Antibody Fv design against antibiotic biosynthesis monooxygenase

The target was antibiotic biosynthesis monooxygenase from Peptoniphilaceae, possibly a single domain of it: MFLFNRKIFKEEDYKKALELIEELVKKSQAEKGCIVYKAFRDIDNKYGLCIYEEWDSKESLEAHQSTEHFKRIVPQISEIAYERSPLYRFEDLD

The starting Fv, numbered sequentially along each chain (H: marks heavy-chain residues, L: light-chain residues, and target residues have no prefix): VH: EVKLVESGGGLVKPGGSLKLSCAASGFTLSKHSMSWVRQTPEKRLEWVATIYYEGDSTYSLDSVKGRFTFFRDNARNTLYLQMSSLRSEDTAMYFCSRDEDEYSGEYWGQGTLVTVSS VL: DVLMTQTPLSLPVGLGDQASISCRSSQSVENDYGNTMLEWYLQKPGQSPKLLIYKASNRVSGVPDRFSGSGSGTDFTLKISRVEAEDLGVYYCFQDVTVSFTFGGGTKLEIK

This is the structural model for those sequences.
């Protein structure tokens, strides 16, 4: 199961967004069932950040949403995000 | 049985200080994020702060930042709120609550009343 | 902050009647994973708030099925199909999609 989202931040919030996302990535990578959790700079938007996630199961993704780091960090990101894409969800063609 | 008991409320003059306690039983405080919620005389509810169980991490209302300090004593299984520079708008019933995995506070204490008045 | 507006402020009702309480948010309370981060609390006289509904429509264990929550985006409703005396009190909606959590102003359910 593969996920992608993109968020845009105001200039004054960008440093805080980077700090929050860095910790979220580090702690999420340590979860059972997390295959990939990685953040990227948006080349076409100076204050845009993207998160790519890959989980081994739907159950692991649900468990992720109940973790302390998710519950602490994700609402803080949501508070300062200026724009958000939908969460795009994908599966293998096989 | 999960139980939360607040204490330490009282009457204080503007600019004063007060320390609230939230005694927890039926669970290990260090394993749970905790919150302070207050209810004004007008019956409005305000989420004041979340104290994450990873130790020194706290989120609080902007209006209380720099005036309210939150900490735990895991040996006593007790959460504390140190209030300073109190204002009349801080008058409220103060509740502590325990955050849950799938939703916000299911367990609340009975509250302790703080009155800030000349 | 996300402003939560409840209507009505006071709802007089007869026992056995249906009651309906509205909550509107100033912005969407749907999180990135498609969950609606909307809760309903009841505060009975002299008690602390009690959680009834989470994620807009899920009843907490032990909450009677006469309580039902609905809505999405910015408009939400709590319905009580047959009001009982134990249901009287003040109902609050609540969002936790952003870290600055906010409550609605409350709706007092009272006897006519």
């Amino acid at each position: 199961m593969f996920l992608f989202n993109r968020k845009i931040f105001k200039e004054e919030d960008y440093k805080k967004a980077l700090e929050l996302i860095e910790e979220l990535v580090k702690k999420s990578q340590a979860e059972k069932g997390c295959i990939v959790y990685k953040a990227f700079r948006d080349i076409d938007n100076k204050y845009g950040l993207c998160i790519y996630e890959e989980w081994d199961s739907k159950e692991s993704l649900e468990a992720h949403q109940s973790t302390e780091h998710f519950k602490r960090i994700v609402p803080q990101i949501s508070e300062i995000a200026y724009e958000r894409s939908p969460l795009y969800r994908f599966e293998d063609l096989d | 049985e999960v139980k939360l008991v607040e204490s330490g409320g009282g009457l204080v003059k503007p600019g004063g200080s007060l320390k609230l306690s939230c005694a927890a039983s039926g669970f290990t405080l260090s394993k749970h994020s905790m919150s302070w919620v207050r209810q004004t005389p007008e019956k409005r509810l305000e989420w004041v702060a979340t104290i994450y169980y990873e130790g020194d991490s706290t989120y609080s209302l902007d209006s209380v930042k720099g005036r309210f300090t939150f900490f735990r004593d895991n040996a006593r299984n007790t959460l504390y709120l140190q209030m300073s520079s109190l204002r009349s708008e801080d008058t409220a019933m103060y509740f502590c609550s325990r955050d849950e995995d799938e939703y916000s506070g299911e367990y609340w204490g009975q509250g302790t009343l703080v009155t800030v008045s000349s | 902050d996300v402003l939560m507006t409840q209507t009505p402020l006071s709802l007089p009702v007869g026992l056995g009647d249906q009651a309906s309480i509205s909550c509107r948010s100033s912005q969407s309370v749907e999180n990135d994973y498609g969950n609606t981060m909307l809760e309903w609390y009841l505060q009975k006289p002299g008690q602390s708030p009690k959680l009834l509904i989470y994620k807009a429509s899920n009843r907490v264990s032990g909450v009677p099925d006469r309580f039902s929550g609905s809505g999405s985006g910015t408009d939400f409703t709590l319905k009580i199909s047959r009001v009982e005396a134990e249901d009287l009190g003040v109902y609050y909606c609540f969002q936790d999609v952003t870290v600055s959590f906010t409550f609605g102003g409350g709706t007092k359910l009272e006897i006519k």

All structures and effects on binding described here were computed predictions, not measurements.

The first candidate, L:Y33->R/L:V99->K, was predicted to lower affinity sharply. In the parent, L:Y33 in CDR-L1 hydrogen-bonded to E53 and lay against L61, Q65, F70 and L87, while L:V99 in CDR-L3 rested on P75, Q76 and E79. The candidate could not be placed reliably. Positive charges may have suited these partly nonpolar surfaces poorly.

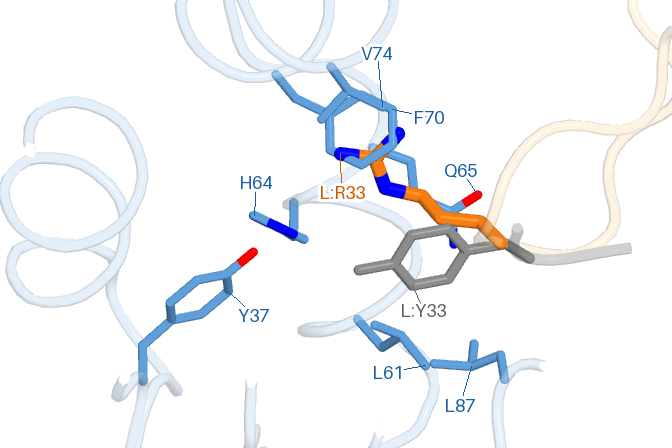
L:Y33->R overlaid on the parent's pose near L61, Q65, F70 and L87, with the old side chain gray, the new one orange and target residues blue. Here and below, any dashes link polar atoms that lie close in one sampled model; the text goes by what most predictions agree on, which may be fewer bonds.

For H:E100->Q in CDR-H3, the predicted direction of binding was downward. The glutamate had hydrogen-bonded to K71 through a backbone contact, which glutamine could in principle keep, yet no dependable pose emerged. The contacts did not explain the loss.

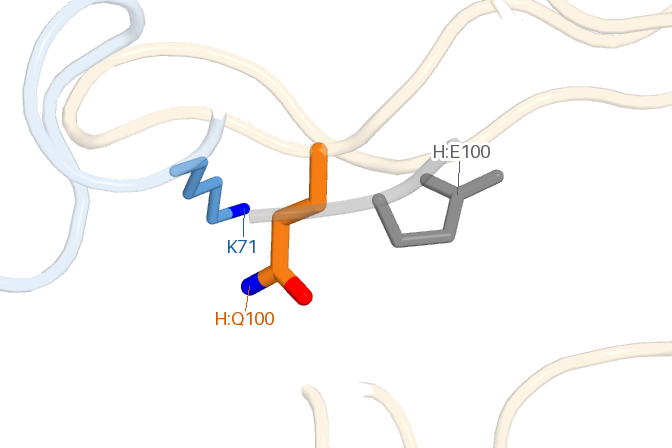
H:E100->Q beside K71.

Predicted affinity improved with H:Y59->W in CDR-H2. The tyrosine had only grazed E79 and the tryptophan made no consistent contact with the target, so any benefit was presumably indirect. This candidate became the parent.

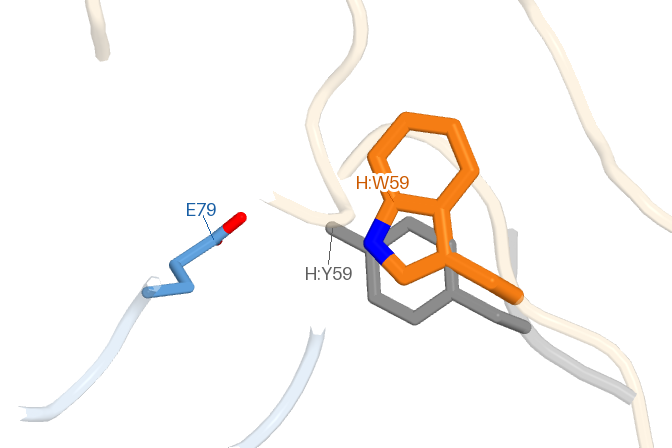
H:Y59->W with E79.

With H:D101->S/L:D32->P/L:T98->F, the Fv was expected to bind far worse. The parent had a backbone hydrogen bond from H:D101 to K71, a salt bridge from L:D32 to K7, and L:T98 against S78 and E79. No trustworthy pose remained. Proline could not form the salt bridge and phenylalanine may have crowded the helix, but the effects could not be separated.

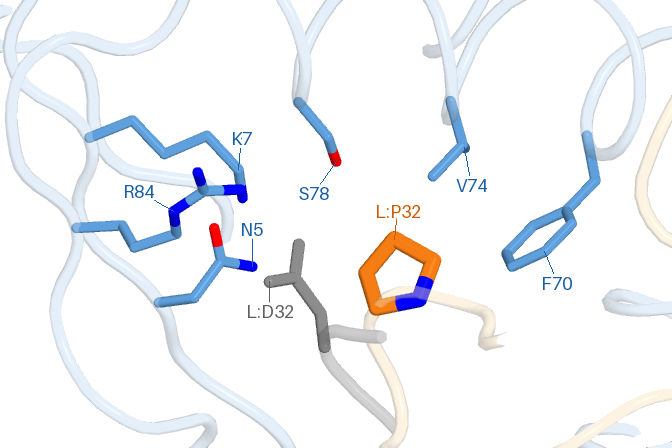
L:D32->P among N5, K7, F70, V74, S78 and R84.

According to the model, H:Y52->E/L:Y33->N/L:V99->N weakened binding greatly. H:Y52 in CDR-H2 had leaned on R72, and the other two residues had covered the patches around F70 and P75. The pose became uncertain, plausibly because three good packing side chains had given way to polar ones.

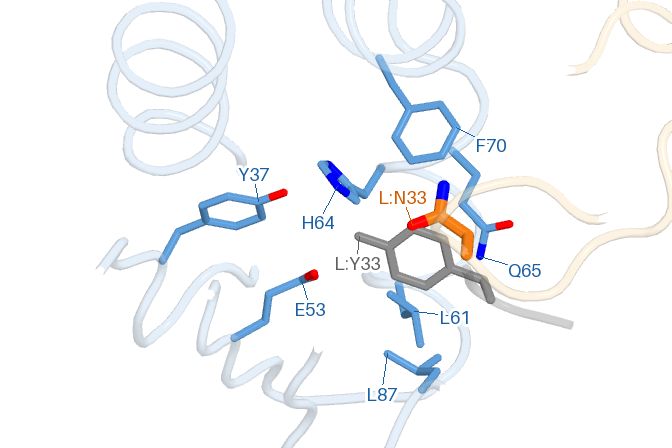
L:Y33->N overlaid on the parent's pose near E53, L61, Q65, F70 and L87.

Predicted binding also moved downward for L:T98->G/L:S100->E. Glycine gave up the packing on S78 and E79 and merely brushed P75. The serine's hydrogen bonds to E79 disappeared, and the glutamate found no steady partner, perhaps repelled by E79. Between them, L:V99 lost its main-chain hydrogen bond with P75.

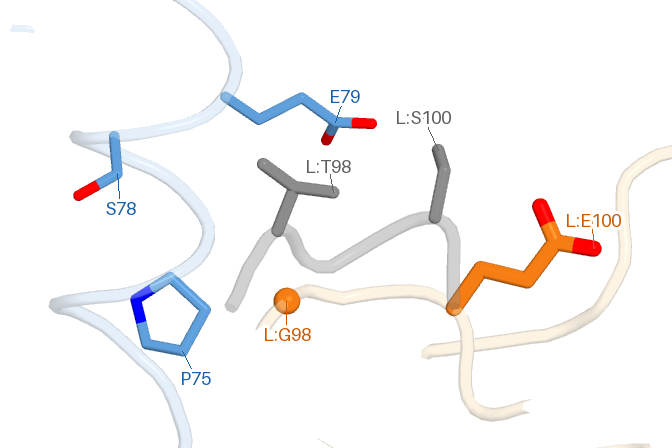
L:T98->G/L:S100->E with P75, S78 and E79.

Computed affinity was severely compromised by H:E100->P/L:S100->L. The original residues had hydrogen-bonded to K71 and E79, respectively, and the candidate had no reliable pose. Proline may have distorted CDR-H3, and leucine lacked a hydroxyl to offer E79.

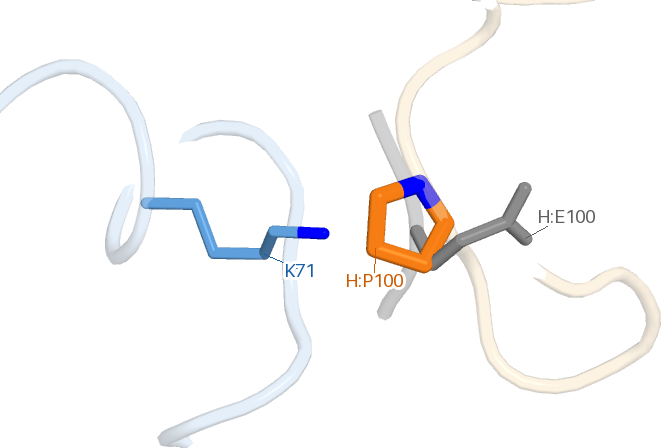
H:E100->P overlaid on the parent's pose beside K71.

Given H:D101->K/L:V97->I/L:V99->I, the Fv was expected to bind better. The pose shifted. H:K101 packed on A63 in place of the aspartate's backbone bond to K71, and position L:97 still touched the target only lightly. L:I99 moved from the P75 patch to E68, K71 and R72, bonding main chain to main chain with K71. L:N31 gained a hydrogen bond to Q65 and L:D32 reached V74, while H:Y52 traded R72 for E68. No single change could be credited, and all three were carried forward.

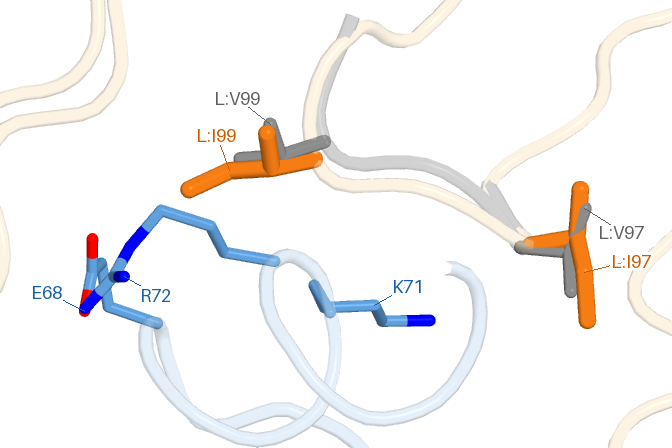
L:V99->I and L:V97->I with E68, K71 and R72, the old binder overlaid on the new pose.

The model indicated that L:N35->G in CDR-L1 lowered affinity. The asparagine had hydrogen-bonded to Q65, which glycine barely reached. The L:D32 salt bridge to K7 and another from L:K55 to E62 were also lost, suggesting that the amide helped hold the light chain in place.

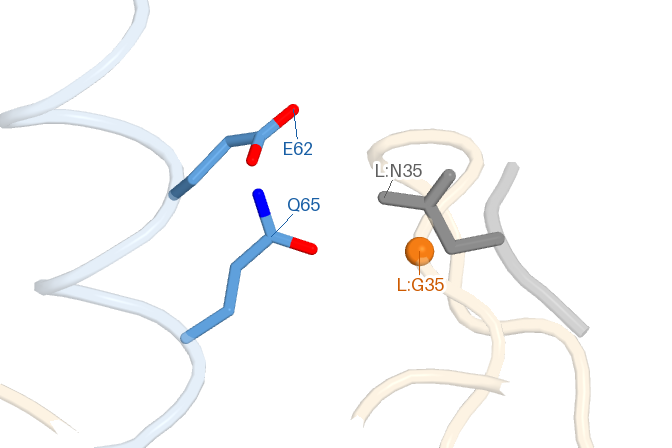
L:N35->G with E62 and Q65.

For H:S57->T/L:D32->S, predicted binding fell steeply. H:S57 in CDR-H2 had rested on E68, while L:D32 paired with K7, packed on V74 and hydrogen-bonded to S78. The candidate could not be docked with confidence. Losing the charge opposite K7 was a plausible cause, though the threonine may have contributed.

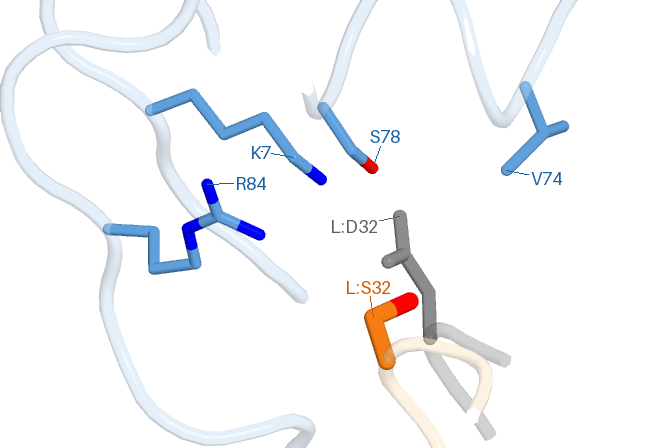
L:D32->S overlaid on the parent's pose near K7, V74, S78 and R84.

Predicted affinity was badly compromised by L:T98->E alone. The threonine had sat against P75 in this parent, and glutamate left no credible pose. Together with the earlier phenylalanine and glycine candidates, this suggested a site suited to a small, uncharged side chain.

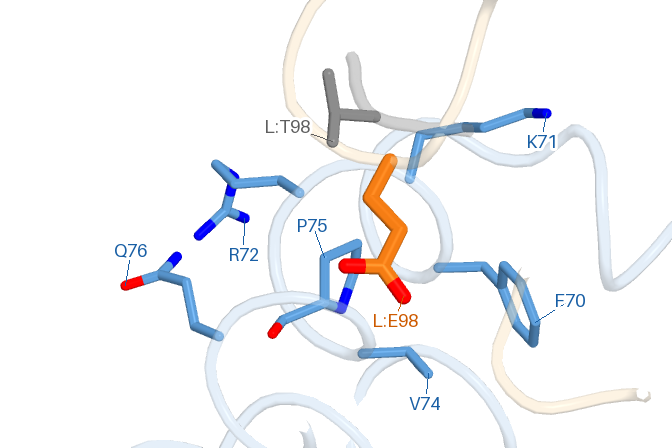
L:T98->E overlaid on the parent's pose near K71, V74, P75 and Q76.

With H:S33->I/H:G55->D, the Fv was expected to bind better. Neither original residue had made steady contact. H:I33 in CDR-H1 now packed on E68 and K71, probably using the nonpolar stretches of their side chains. H:D55 in CDR-H2 lay near the like charges of E23 and E68, which offered no obvious benefit. The pose shifted again, restoring H:Y52 on R72, H:Y53 on E68 and a salt bridge from H:E54 to K27, while L:D32 left V74 and S78. The pair was kept in the new parent, its separate contributions unknown.

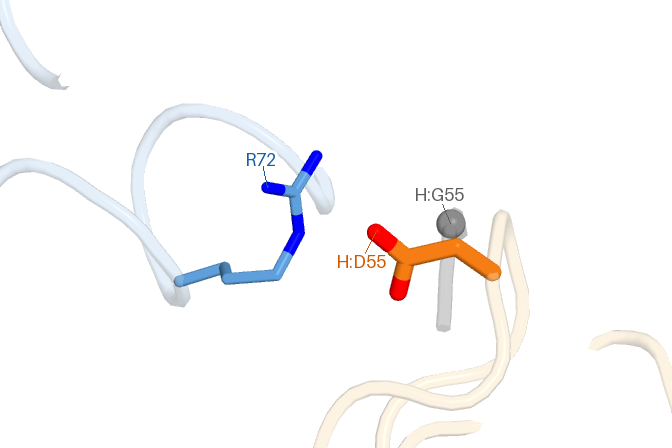
H:G55->D with R72, the old binder overlaid on the new pose.

The model had H:Y52->V/H:D55->N/L:T98->D reducing affinity drastically. H:Y52 had spanned E68 and R72, and L:T98 was back on S78 and E79. No pose was dependable. Easing the repulsion at H:55 evidently did not make up for the rest, where the likely costs were a lost ring and a new acid near E79.

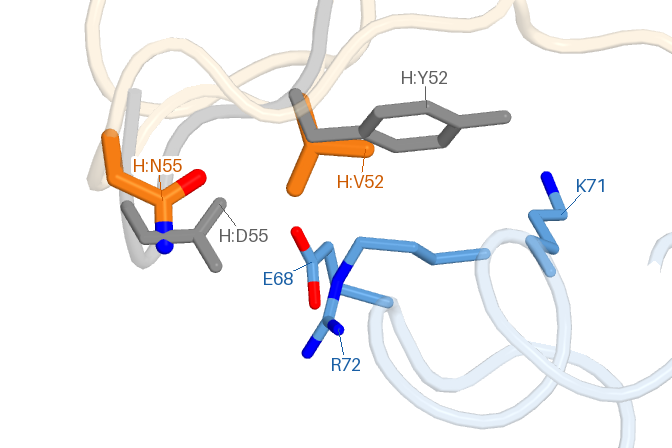
H:Y52->V/H:D55->N overlaid on the parent's pose near E68, K71 and R72.

The predicted direction for L:Y33->E/L:G34->W was steeply downward. L:Y33 had fitted among target residues L3, L61, H64, Q65, F70 and L87 and hydrogen-bonded to E53, whereas L:G34 had no lasting contact. The pose could no longer be trusted. Glutamate would have put an acid in a largely nonpolar pocket beside E53, and tryptophan may have strained the loop.

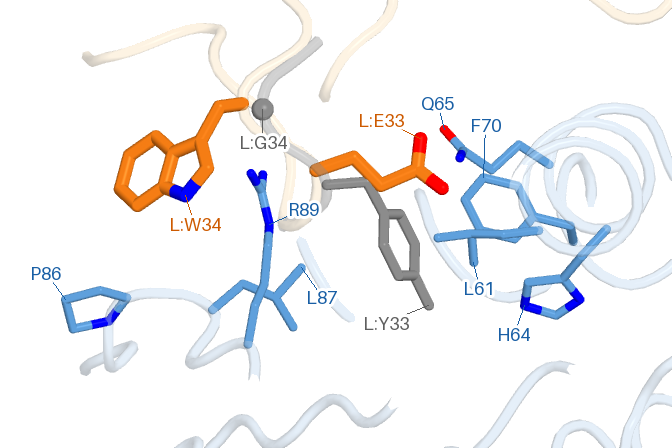
L:Y33->E/L:G34->W overlaid on the parent's pose near L61, H64, F70, L87 and R89.

Modelled affinity declined with L:N31->G/L:D32->F/L:N35->Q. Glycine dropped a faint contact with Q65, while glutamine preserved the hydrogen bond to it. Phenylalanine exchanged the K7 salt bridge for packing on K7, F70 and V74, and CDR-L3 lost contacts with S78 and E79. The added nonpolar contact apparently did not cover these losses.

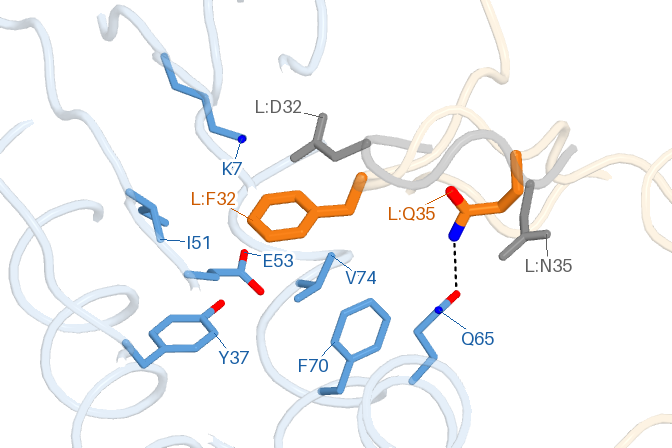
L:D32->F/L:N35->Q with K7, Q65, F70 and V74.

Carrying H:Y52->T/H:Y103->E, the Fv was expected to bind worse. Threonine lost the tyrosine's packing on E68 and R72, and the glutamate in CDR-H3 lost a glancing contact with K71. The pose shifted, pulling H:I33 and H:Y53 off E68, which H:W59 reached instead. This was consistent with the ring at H:52 steadying the heavy chain on the helix.

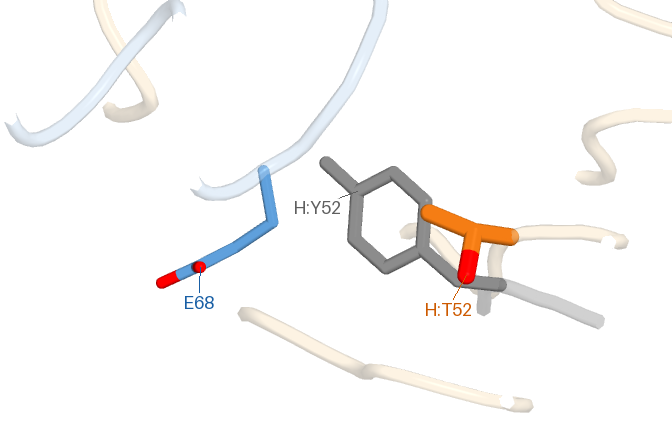
H:Y52->T with E68, the old binder overlaid on the new pose.

By the model's estimate, H:D99->Q in CDR-H3 left affinity about the same. A salt bridge with K71 gave way to a light touch on S66. In the shifted pose, H:I33 moved to S66, H:Y52 reached T67 and L:N31 hydrogen-bonded to Q65, which may have compensated. The parent was retained.

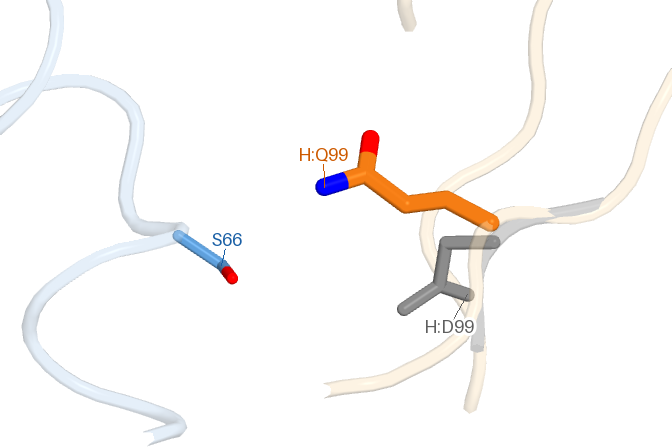
H:D99->Q with S66, the old binder overlaid on the new pose.

The best design combined H:S33->I/H:G55->D/H:Y59->W/H:D101->K/L:V97->I/L:V99->I. It had a confidently modelled interface and was predicted to bind far better than the starting Fv: VH: EVKLVESGGGLVKPGGSLKLSCAASGFTLSKHIMSWVRQTPEKRLEWVATIYYEDDSTWSLDSVKGRFTFFRDNARNTLYLQMSSLRSEDTAMYFCSRDEKEYSGEYWGQGTLVTVSS VL: DVLMTQTPLSLPVGLGDQASISCRSSQSVENDYGNTMLEWYLQKPGQSPKLLIYKASNRVSGVPDRFSGSGSGTDFTLKISRVEAEDLGVYYCFQDITISFTFGGGTKLEIK

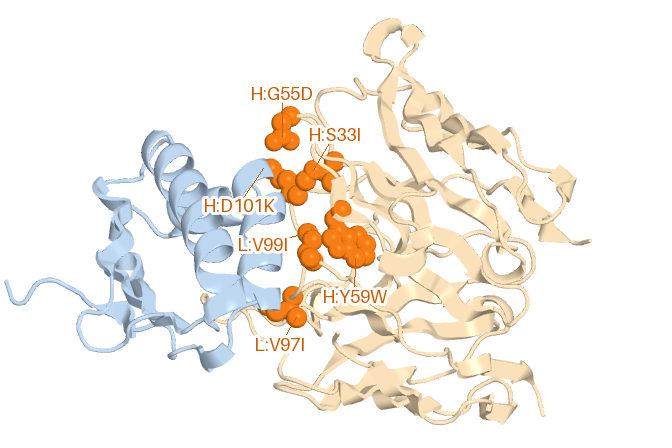
The final complex, with the target pale blue, the binder pale orange and side chains that differ from the start as orange spheres.

Overall, the predictions favored a tyrosine at L:33, filling the pocket lined by L61, F70 and L87 and bonding to E53, flanked by an acid at L:32 for K7 and an amide at L:35 for Q65. Along P75 to E79, they favored a small neutral threonine at L:98, a branched nonpolar residue at L:99 and serine at L:100. On the heavy chain, the preferred arrangement had isoleucine at H:33 and tyrosines at H:52 and H:53 against E68, K71 and R72, with glutamate at H:54 for K27 and at H:100 near K71. Tryptophan at H:59 helped without steady contact, H:K101 settled against S66 and K71, and the H:D99 salt bridge appeared dispensable.

The predictions disfavored removing the rings at L:33 or H:52, placing acids at L:98 or L:100, putting lysine or asparagine at L:99, introducing proline at L:32 or H:100, and stripping contacting side chains to glycine. Most of these preferences were inferred from grouped changes; only those at H:59, H:99, H:100, L:35 and L:98 had support from single changes.